User: The target is an XRE family transcriptional regulator from Betaproteobacteria: MFRAPRPAQLPHLHSLLDNIGRNDADLAKFLDISPRTLGSYRSKGQAPRVVMLSLFWESTWGQSAANCDAVNWGRLQFQENAMLKRQVAKLQRQILELEKALAEVDKAANSPIFDVR

The starting design is a 79-residue minibinder: SQKEAYAKGLEEFRKALKGDPDKGRNLFKYTELKLVIMAGNKEEAKRLFEKYKEKFKKYNYPPERVKKLEELFEEMENQ

The two are predicted to dock like this:
């Protein structure tokens, strides 16, 4: 199963900024903040969570997380579908066997007084 | 699915966002709208696009990012 960073466990701020790969002037415009505020985030190694999530979904890690979940979810759904189809087939056989058994019981109840096998 | 991953991402983003993005940074409007579009919620995507487009224009948010949102929106509507 493929794994990628997820929003619940975000990479460190510096890793997110490096992944995006823009210079600080472009990043400040992208983040809609002053260059001084960006410098403060870099110095502290922290930004508000909403900023961190915005960076995550802009990064290649956000794209990879969505793609990885889609592939993993599709594999799980395909496997579950195949299992459910086998269960349905099994239940259908059981229903037919029970219907046959009920028909035999009904036939025996209406048969003559001689035991017929 | 990719849409369910974006829907979960949208939920986490909205929990972190403690106000109306319309009154905050354009980055947050962009990110919310992108996640709604990628999650495939056509009705909400239309509503938010109409709500936010005047703010993108008024505050001169980079046109290439608004164009990207428009492309994603069109892709969503075309399947």
């Amino acid at each position: 199963m493929f794994r990628a960073p997820r929003p619940a466990q975000l990479p460190h701020l510096h890793s997110l900024l490096d992944n995006i790969g823009r210079n600080d002037a472009d990043l400040a415009k992208f983040l809609d903040i002053s260059p001084r505020t960006l410098g403060s985030y870099r110095s502290k190694g922290q930004a508000p969570r909403v900023v961190m999530l915005s960076l995550f979904w802009e990064s290649t890690w956000g794209q990879s997380a969505a793609n990885c979940d889609a592939v993993n979810w599709g594999r799980l759904q395909f496997q579950e579908n195949a299992m459910l189809k086998r269960q349905v087939a099994k239940l259908q056989r059981q229903i037919l066997e029970l219907e046959k058994a009920l028909a035999e019981v009904d036939k025996a109840a209406n048969s003559p007084i001689f035991d017929v096998r | 699915s990719q849409k369910e991953a974006y829907a979960k991402g949208l939920e986490e983003f909205r929990k972190a966002l403690k106000g109306d993005p319309d009154k905050g940074r354009n980055l947050f409007k962009y990110t919310e709208l992108k996640l709604v579009i990628m999650a495939g919620n056509k009705e909400e995507a239309k509503r938010l696009f109409e709500k936010y487009k005047e703010k993108f224009k008024k505050y001169n948010y980079p046109p290439e990012r608004v164009k990207k949102l428009e492309e994603l929106f069109e892709e969503m509507e075309n399947q």

Where do they meet?

Model: Every structure and outcome here is a model's prediction rather than an experimental finding. Binder helices 1 and 2 cover a largely hydrophobic surface. Their Phe13, Leu17 and Phe28 gather around target Val50, Leu27 lies against target Phe30 and Leu31, and Tyr6 and Leu35 meet target Trp57. From helix 4, Arg65 forms a salt bridge with target Glu58.

User: Is mutating the binder's glutamate 4 to valine, alanine 5 to lysine, phenylalanine 13 to methionine and leucine 35 to phenylalanine expected to increase affinity?

Model: No, a large decrease is expected. The original residues touch target Trp73, Ala66, Val50 and Trp57, respectively. The mutant cannot be placed reliably, so no single mutation can be blamed.

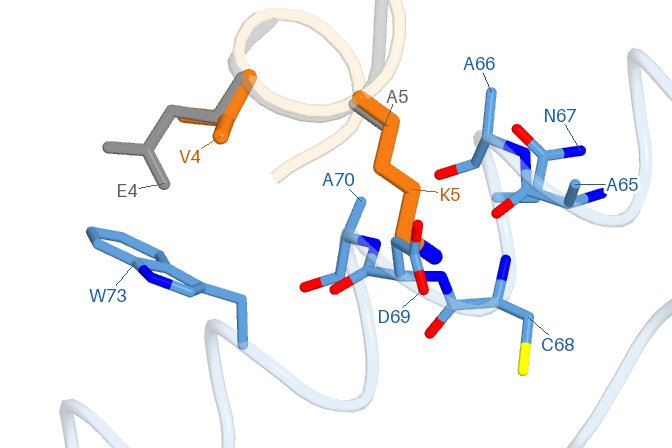
Alanine 5 to lysine and glutamate 4 to valine, overlaid near target Ala66, Asp69 and Trp73, with old side chains gray, new ones orange and target residues blue. The close-ups each come from a single predicted structure, whose polar contacts are dashed; some don't hold up in repeat predictions, and the text doesn't count them.

User: Suppose we change glycine 9 to phenylalanine, tyrosine 61 to valine and arginine 65 to histidine. Is that an upgrade?

Model: No, a steep predicted downgrade, with no dependable pose. Phenylalanine may crowd the space beside target Trp57, and histidine probably cannot keep the salt bridge to target Glu58.

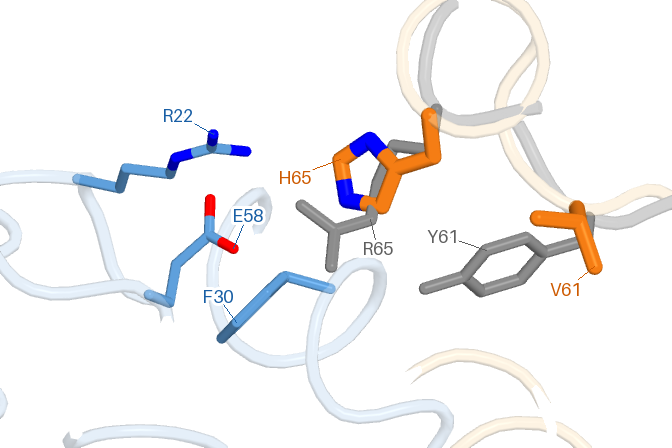
Arginine 65 to histidine and tyrosine 61 to valine, overlaid near target Arg22, Phe30 and Glu58.

User: If we mutate serine 1 to isoleucine, alanine 16 to isoleucine and arginine 65 to leucine, do we lose affinity?

Model: No, predicted affinity is about the same. Ile1 settles against target Ala70 and Trp73, and Ile16 reaches target Leu53. Leu65 still touches target Phe30 but forfeits the salt bridge, so gains and losses may cancel. The starting design remains the current lead.

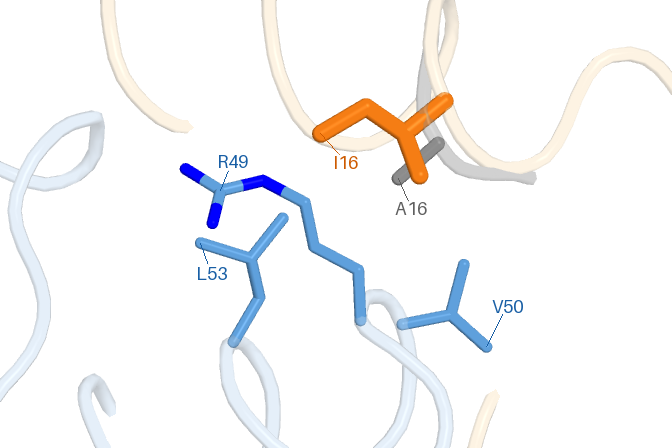
Alanine 16 to isoleucine beside target Arg49, Val50 and Leu53.

User: Should glutamine 2 to glutamate, arginine 25 to alanine, leucine 35 to proline and tyrosine 61 to glutamate increase affinity?

Model: No, a sharp decrease is expected, and the mutant's placement is uncertain. In the current lead, Gln2 and Arg25 hydrogen-bond to target Asn67 and Tyr41. Both bonds are at risk, and proline could distort helix 2.

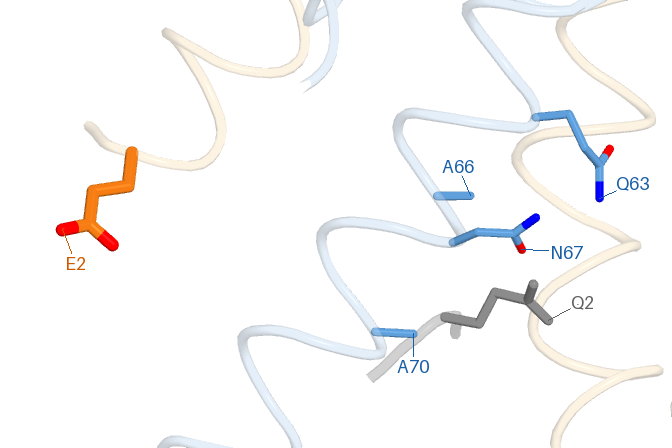
Glutamine 2 to glutamate, overlaid near target Ala66 and Asn67.

User: Would asparagine 26 to phenylalanine, tyrosine 30 to phenylalanine and leucine 35 to tyrosine be an upgrade?

Model: No, a major downgrade is predicted. All three sit in helix 2. Tyrosine may be too bulky where Leu35 meets target Trp57, but there is no trustworthy pose to confirm that.

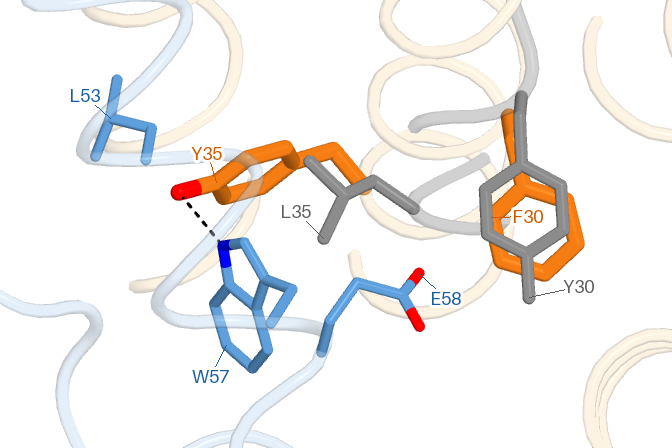
Leucine 35 to tyrosine and tyrosine 30 to phenylalanine near target Leu53, Trp57 and Glu58.

User: Do we lose affinity with alanine 5 to proline?

Model: No, we are predicted to gain it. Pro5 keeps alanine's contacts with target Ala66 and Asp69 and adds target Ala65, although binder Gln2 and Thr31 lose hydrogen bonds. Proline is often tolerated near the start of a helix, and its ring plausibly fills this spot better. This becomes the current lead.

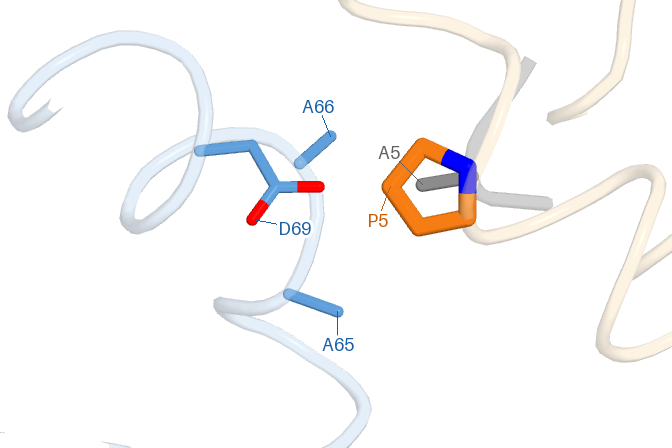
Alanine 5 to proline against target Ala65, Ala66 and Asp69.

User: Is proline 5 to serine expected to raise affinity?

Model: No, a decrease is expected. Of proline's partners, Ser5 keeps only target Ala66. The hydrogen bonds from binder Gln2 and Thr31 return, which suggests they are worth less than the ring's packing.

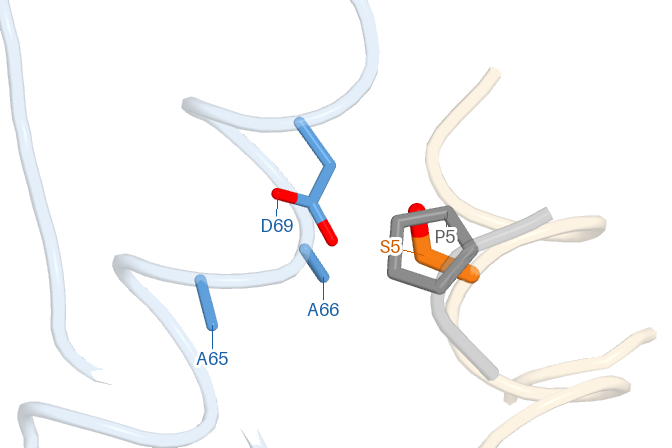
Proline 5 to serine beside target Ala65, Ala66 and Asp69.

User: Suppose someone changes alanine 16 to arginine, arginine 25 to lysine and asparagine 26 to leucine. An upgrade?

Model: Yes, a predicted upgrade, and all three are carried forward. Lys25 and Leu26 both form hydrogen bonds with target Asp32, involving backbone atoms. Arg16 reaches target Leu53, though it sits near the like-charged target Arg49. Binder Tyr30 and Thr31 also gain hydrogen bonds to target Glu58 and Ser54. No mutation can claim the credit alone.

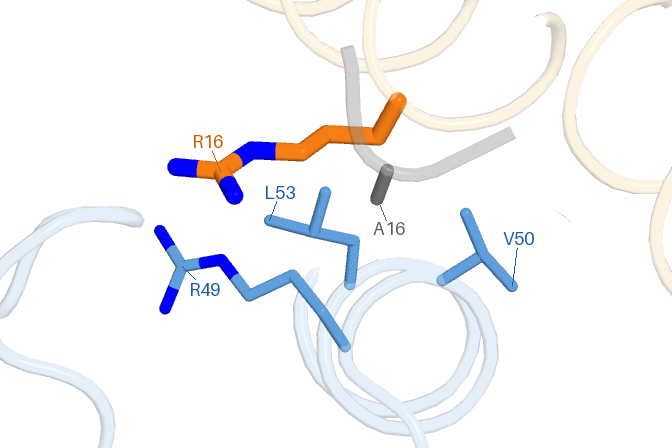
Alanine 16 to arginine near target Arg49, Val50 and Leu53.

User: If we change leucine 26 to arginine, phenylalanine 28 to leucine and lysine 34 to arginine, does affinity fall?

Model: Yes, predicted affinity falls steeply, and no clear pose emerges. Phe28 covers target Val50 and Val51, while Lys34 bonds to the backbone of target Trp57 and pairs with target Glu58. The replacements may fit these spots poorly.

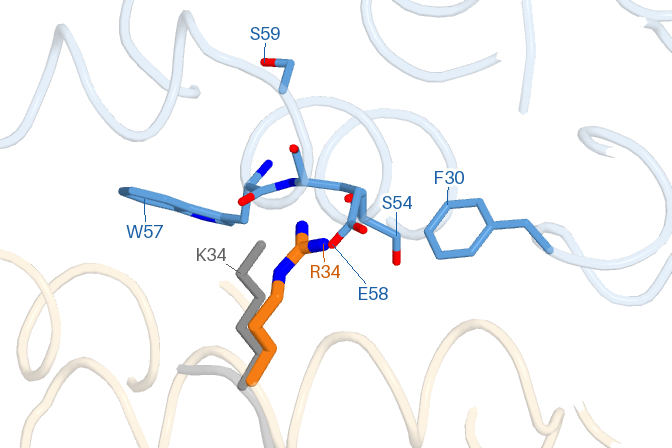
Lysine 34 to arginine, overlaid near target Ser54, Trp57 and Glu58.

User: Should we expect higher affinity from tyrosine 6 to valine, phenylalanine 28 to tyrosine and leucine 35 to phenylalanine?

Model: No, much lower affinity is expected. The new contacts are unresolved, but valine removes a ring from beside target Trp57, Phe35 adds bulk there, and Tyr28 may push a hydroxyl against the target's valines.

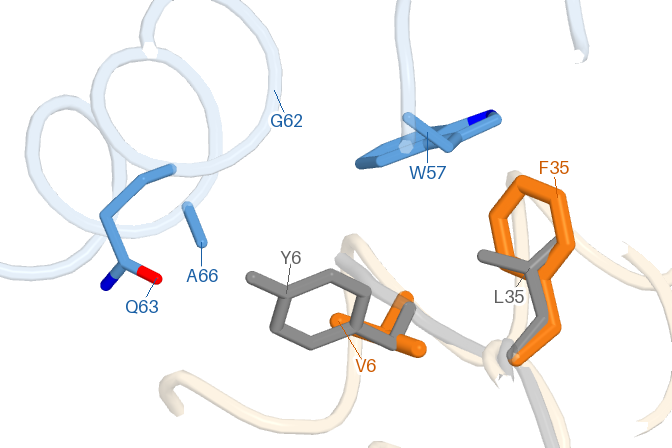
Tyrosine 6 to valine and leucine 35 to phenylalanine, overlaid near target Trp57 and Ala66.

User: Would arginine 65 to lysine alone be an upgrade?

Model: No, a large predicted downgrade. Lysine stays on target Phe30 and bonds to its backbone, but loses arginine's links to target Glu58 and Ile20. The binder shifts, and its Phe13 leaves target Val50. Keeping the charge apparently does not preserve the geometry.

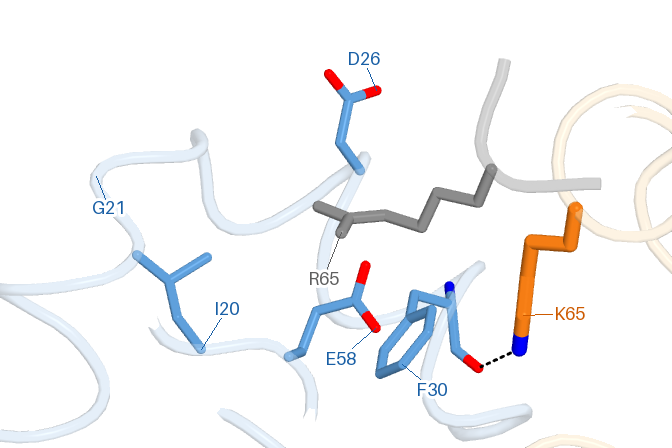
Arginine 65 to lysine near target Ile20, Phe30 and Glu58.

User: Do we lose affinity with glutamine 2 to serine, arginine 16 to alanine, leucine 27 to isoleucine and arginine 65 to alanine?

Model: No, a gain is predicted, making this the current lead. Ser2 gives up a hydrogen bond, while Ile27 retains target Phe30, Leu31 and Ser54. Ala16 removes a positive charge beside target Arg49. Binder Ala65 still touches target Phe30, and binder Lys68 takes over the salt bridge to target Glu58. Reduced repulsion may help, but the effects cannot be separated.

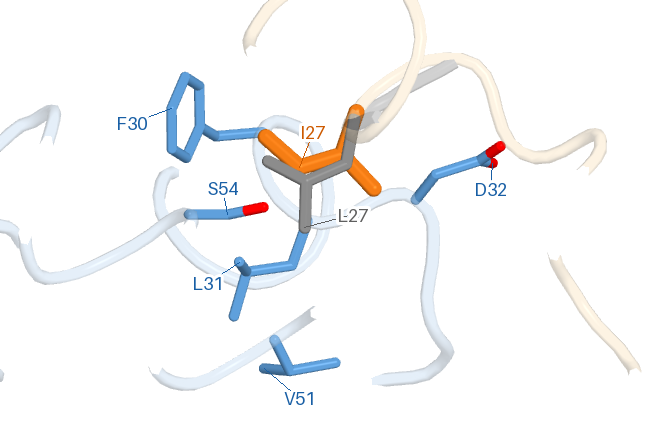
Leucine 27 to isoleucine among target Phe30, Leu31, Val51 and Ser54.

User: Is leucine 35 to serine expected to increase affinity?

Model: No, a large decrease is expected. Leucine rests against target Trp57, which the small, polar serine hardly reaches. As a lone mutation, this is good evidence that the hydrophobic contact matters.

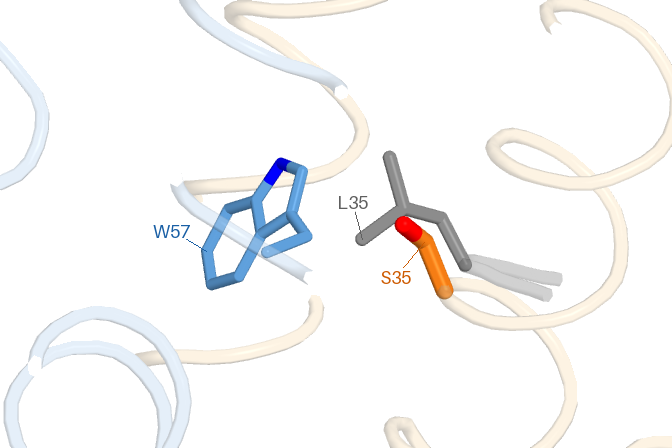
Leucine 35 to serine beside target Trp57.

User: Suppose we switch tyrosine 61 to leucine. Is that an upgrade?

Model: No, a predicted downgrade. From its loop, Tyr61 leans on target Phe30 and hydrogen-bonds to its backbone. Leucine, lacking both ring and hydroxyl, finds no lasting contact. Binder Pro62 meets that phenylalanine instead, seemingly without making up the loss.

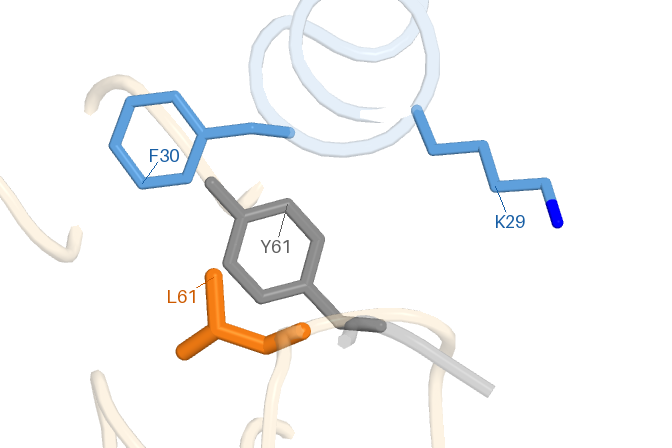
Tyrosine 61 to leucine near target Lys29 and Phe30.

User: Do proline 5 to serine, phenylalanine 13 to leucine and proline 62 to aspartate cost affinity?

Model: Yes, predicted affinity falls. Ser5 loses proline's close fit with target Ala65 and Asp69, and Leu13 no longer reaches target Val50. Asp62 trades contact with target Lys29 for a salt bridge to target Arg22, apparently too little compensation.

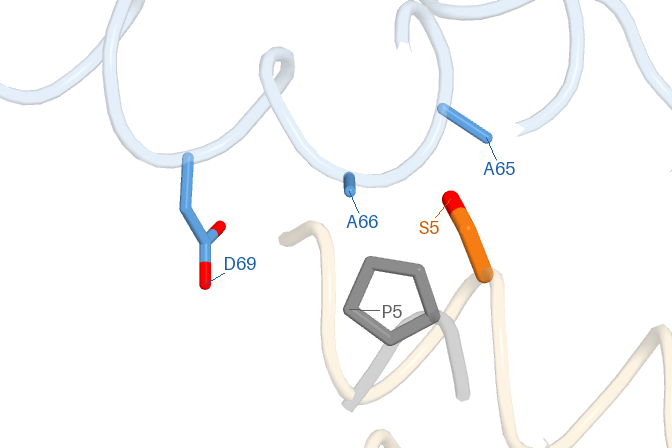
Proline 5 to serine near target Ala65, Ala66 and Asp69.

User: Should proline 5 to alanine, leucine 26 to proline and isoleucine 27 to threonine increase affinity?

Model: No, a large drop is expected. Ala5 touches only target Ala66. Pro26, which has no backbone NH, loses the hydrogen bond to target Asp32. Thr27 bonds to the backbone of target Phe30 but covers less of the hydrophobic patch. Any of these could contribute.

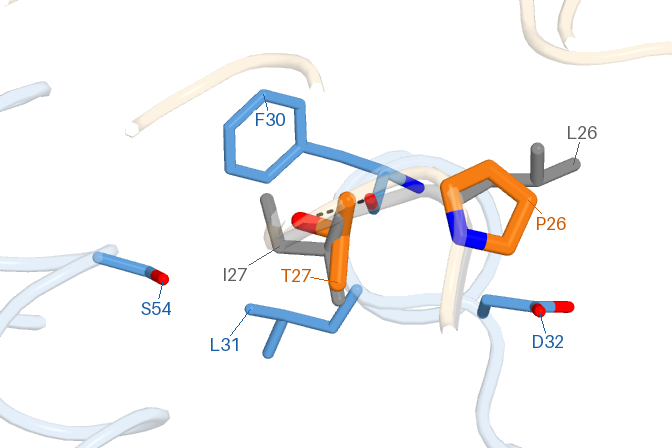
Isoleucine 27 to threonine and leucine 26 to proline near target Phe30, Leu31 and Asp32.

User: Which design is best overall?

Model: The current lead, predicted to bind far better than the start. It carries glutamine 2 to serine, alanine 5 to proline, arginine 25 to lysine, asparagine 26 to leucine, leucine 27 to isoleucine and arginine 65 to alanine.

Its sequence is: SSKEPYAKGLEEFRKALKGDPDKGKLIFKYTELKLVIMAGNKEEAKRLFEKYKEKFKKYNYPPEAVKKLEELFEEMENQ

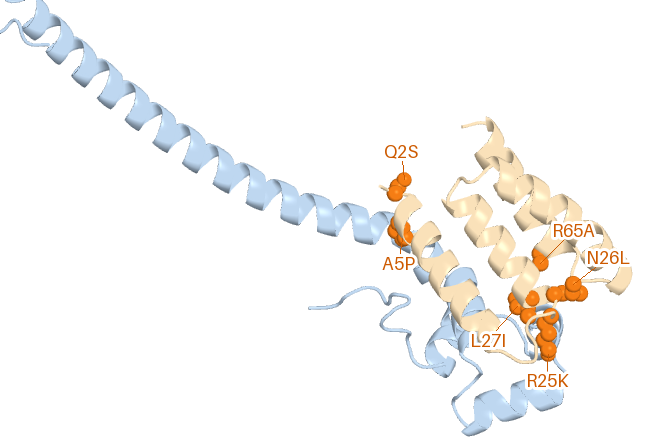
The final complex, with the target pale blue, the binder pale orange and side chains that differ from the start as orange spheres.

User: What does this target want from a binder?

Model: The predictions favor closely fitted hydrophobic side chains. Single mutations support Pro5 against target Ala65 and Asp69, Leu35 against target Trp57, and Tyr61 against target Phe30. Combined mutations suggest, less firmly, keeping aromatic Tyr6, Phe13 and Phe28, and leucine or isoleucine at binder position 27.

Around that core, they favor a backbone hydrogen bond from position 26 to target Asp32, Thr31's bond to target Ser54, and positive partners for target Glu58, here Lys34 and Lys68. Alanine can serve at binder position 65 when Lys68 supplies that bridge.

They disfavor serine at binder positions 5 or 35, leucine at 61 and lysine at 65. Aromatics at 35 and prolines in helix 2 also look risky, though both appear only alongside other mutations.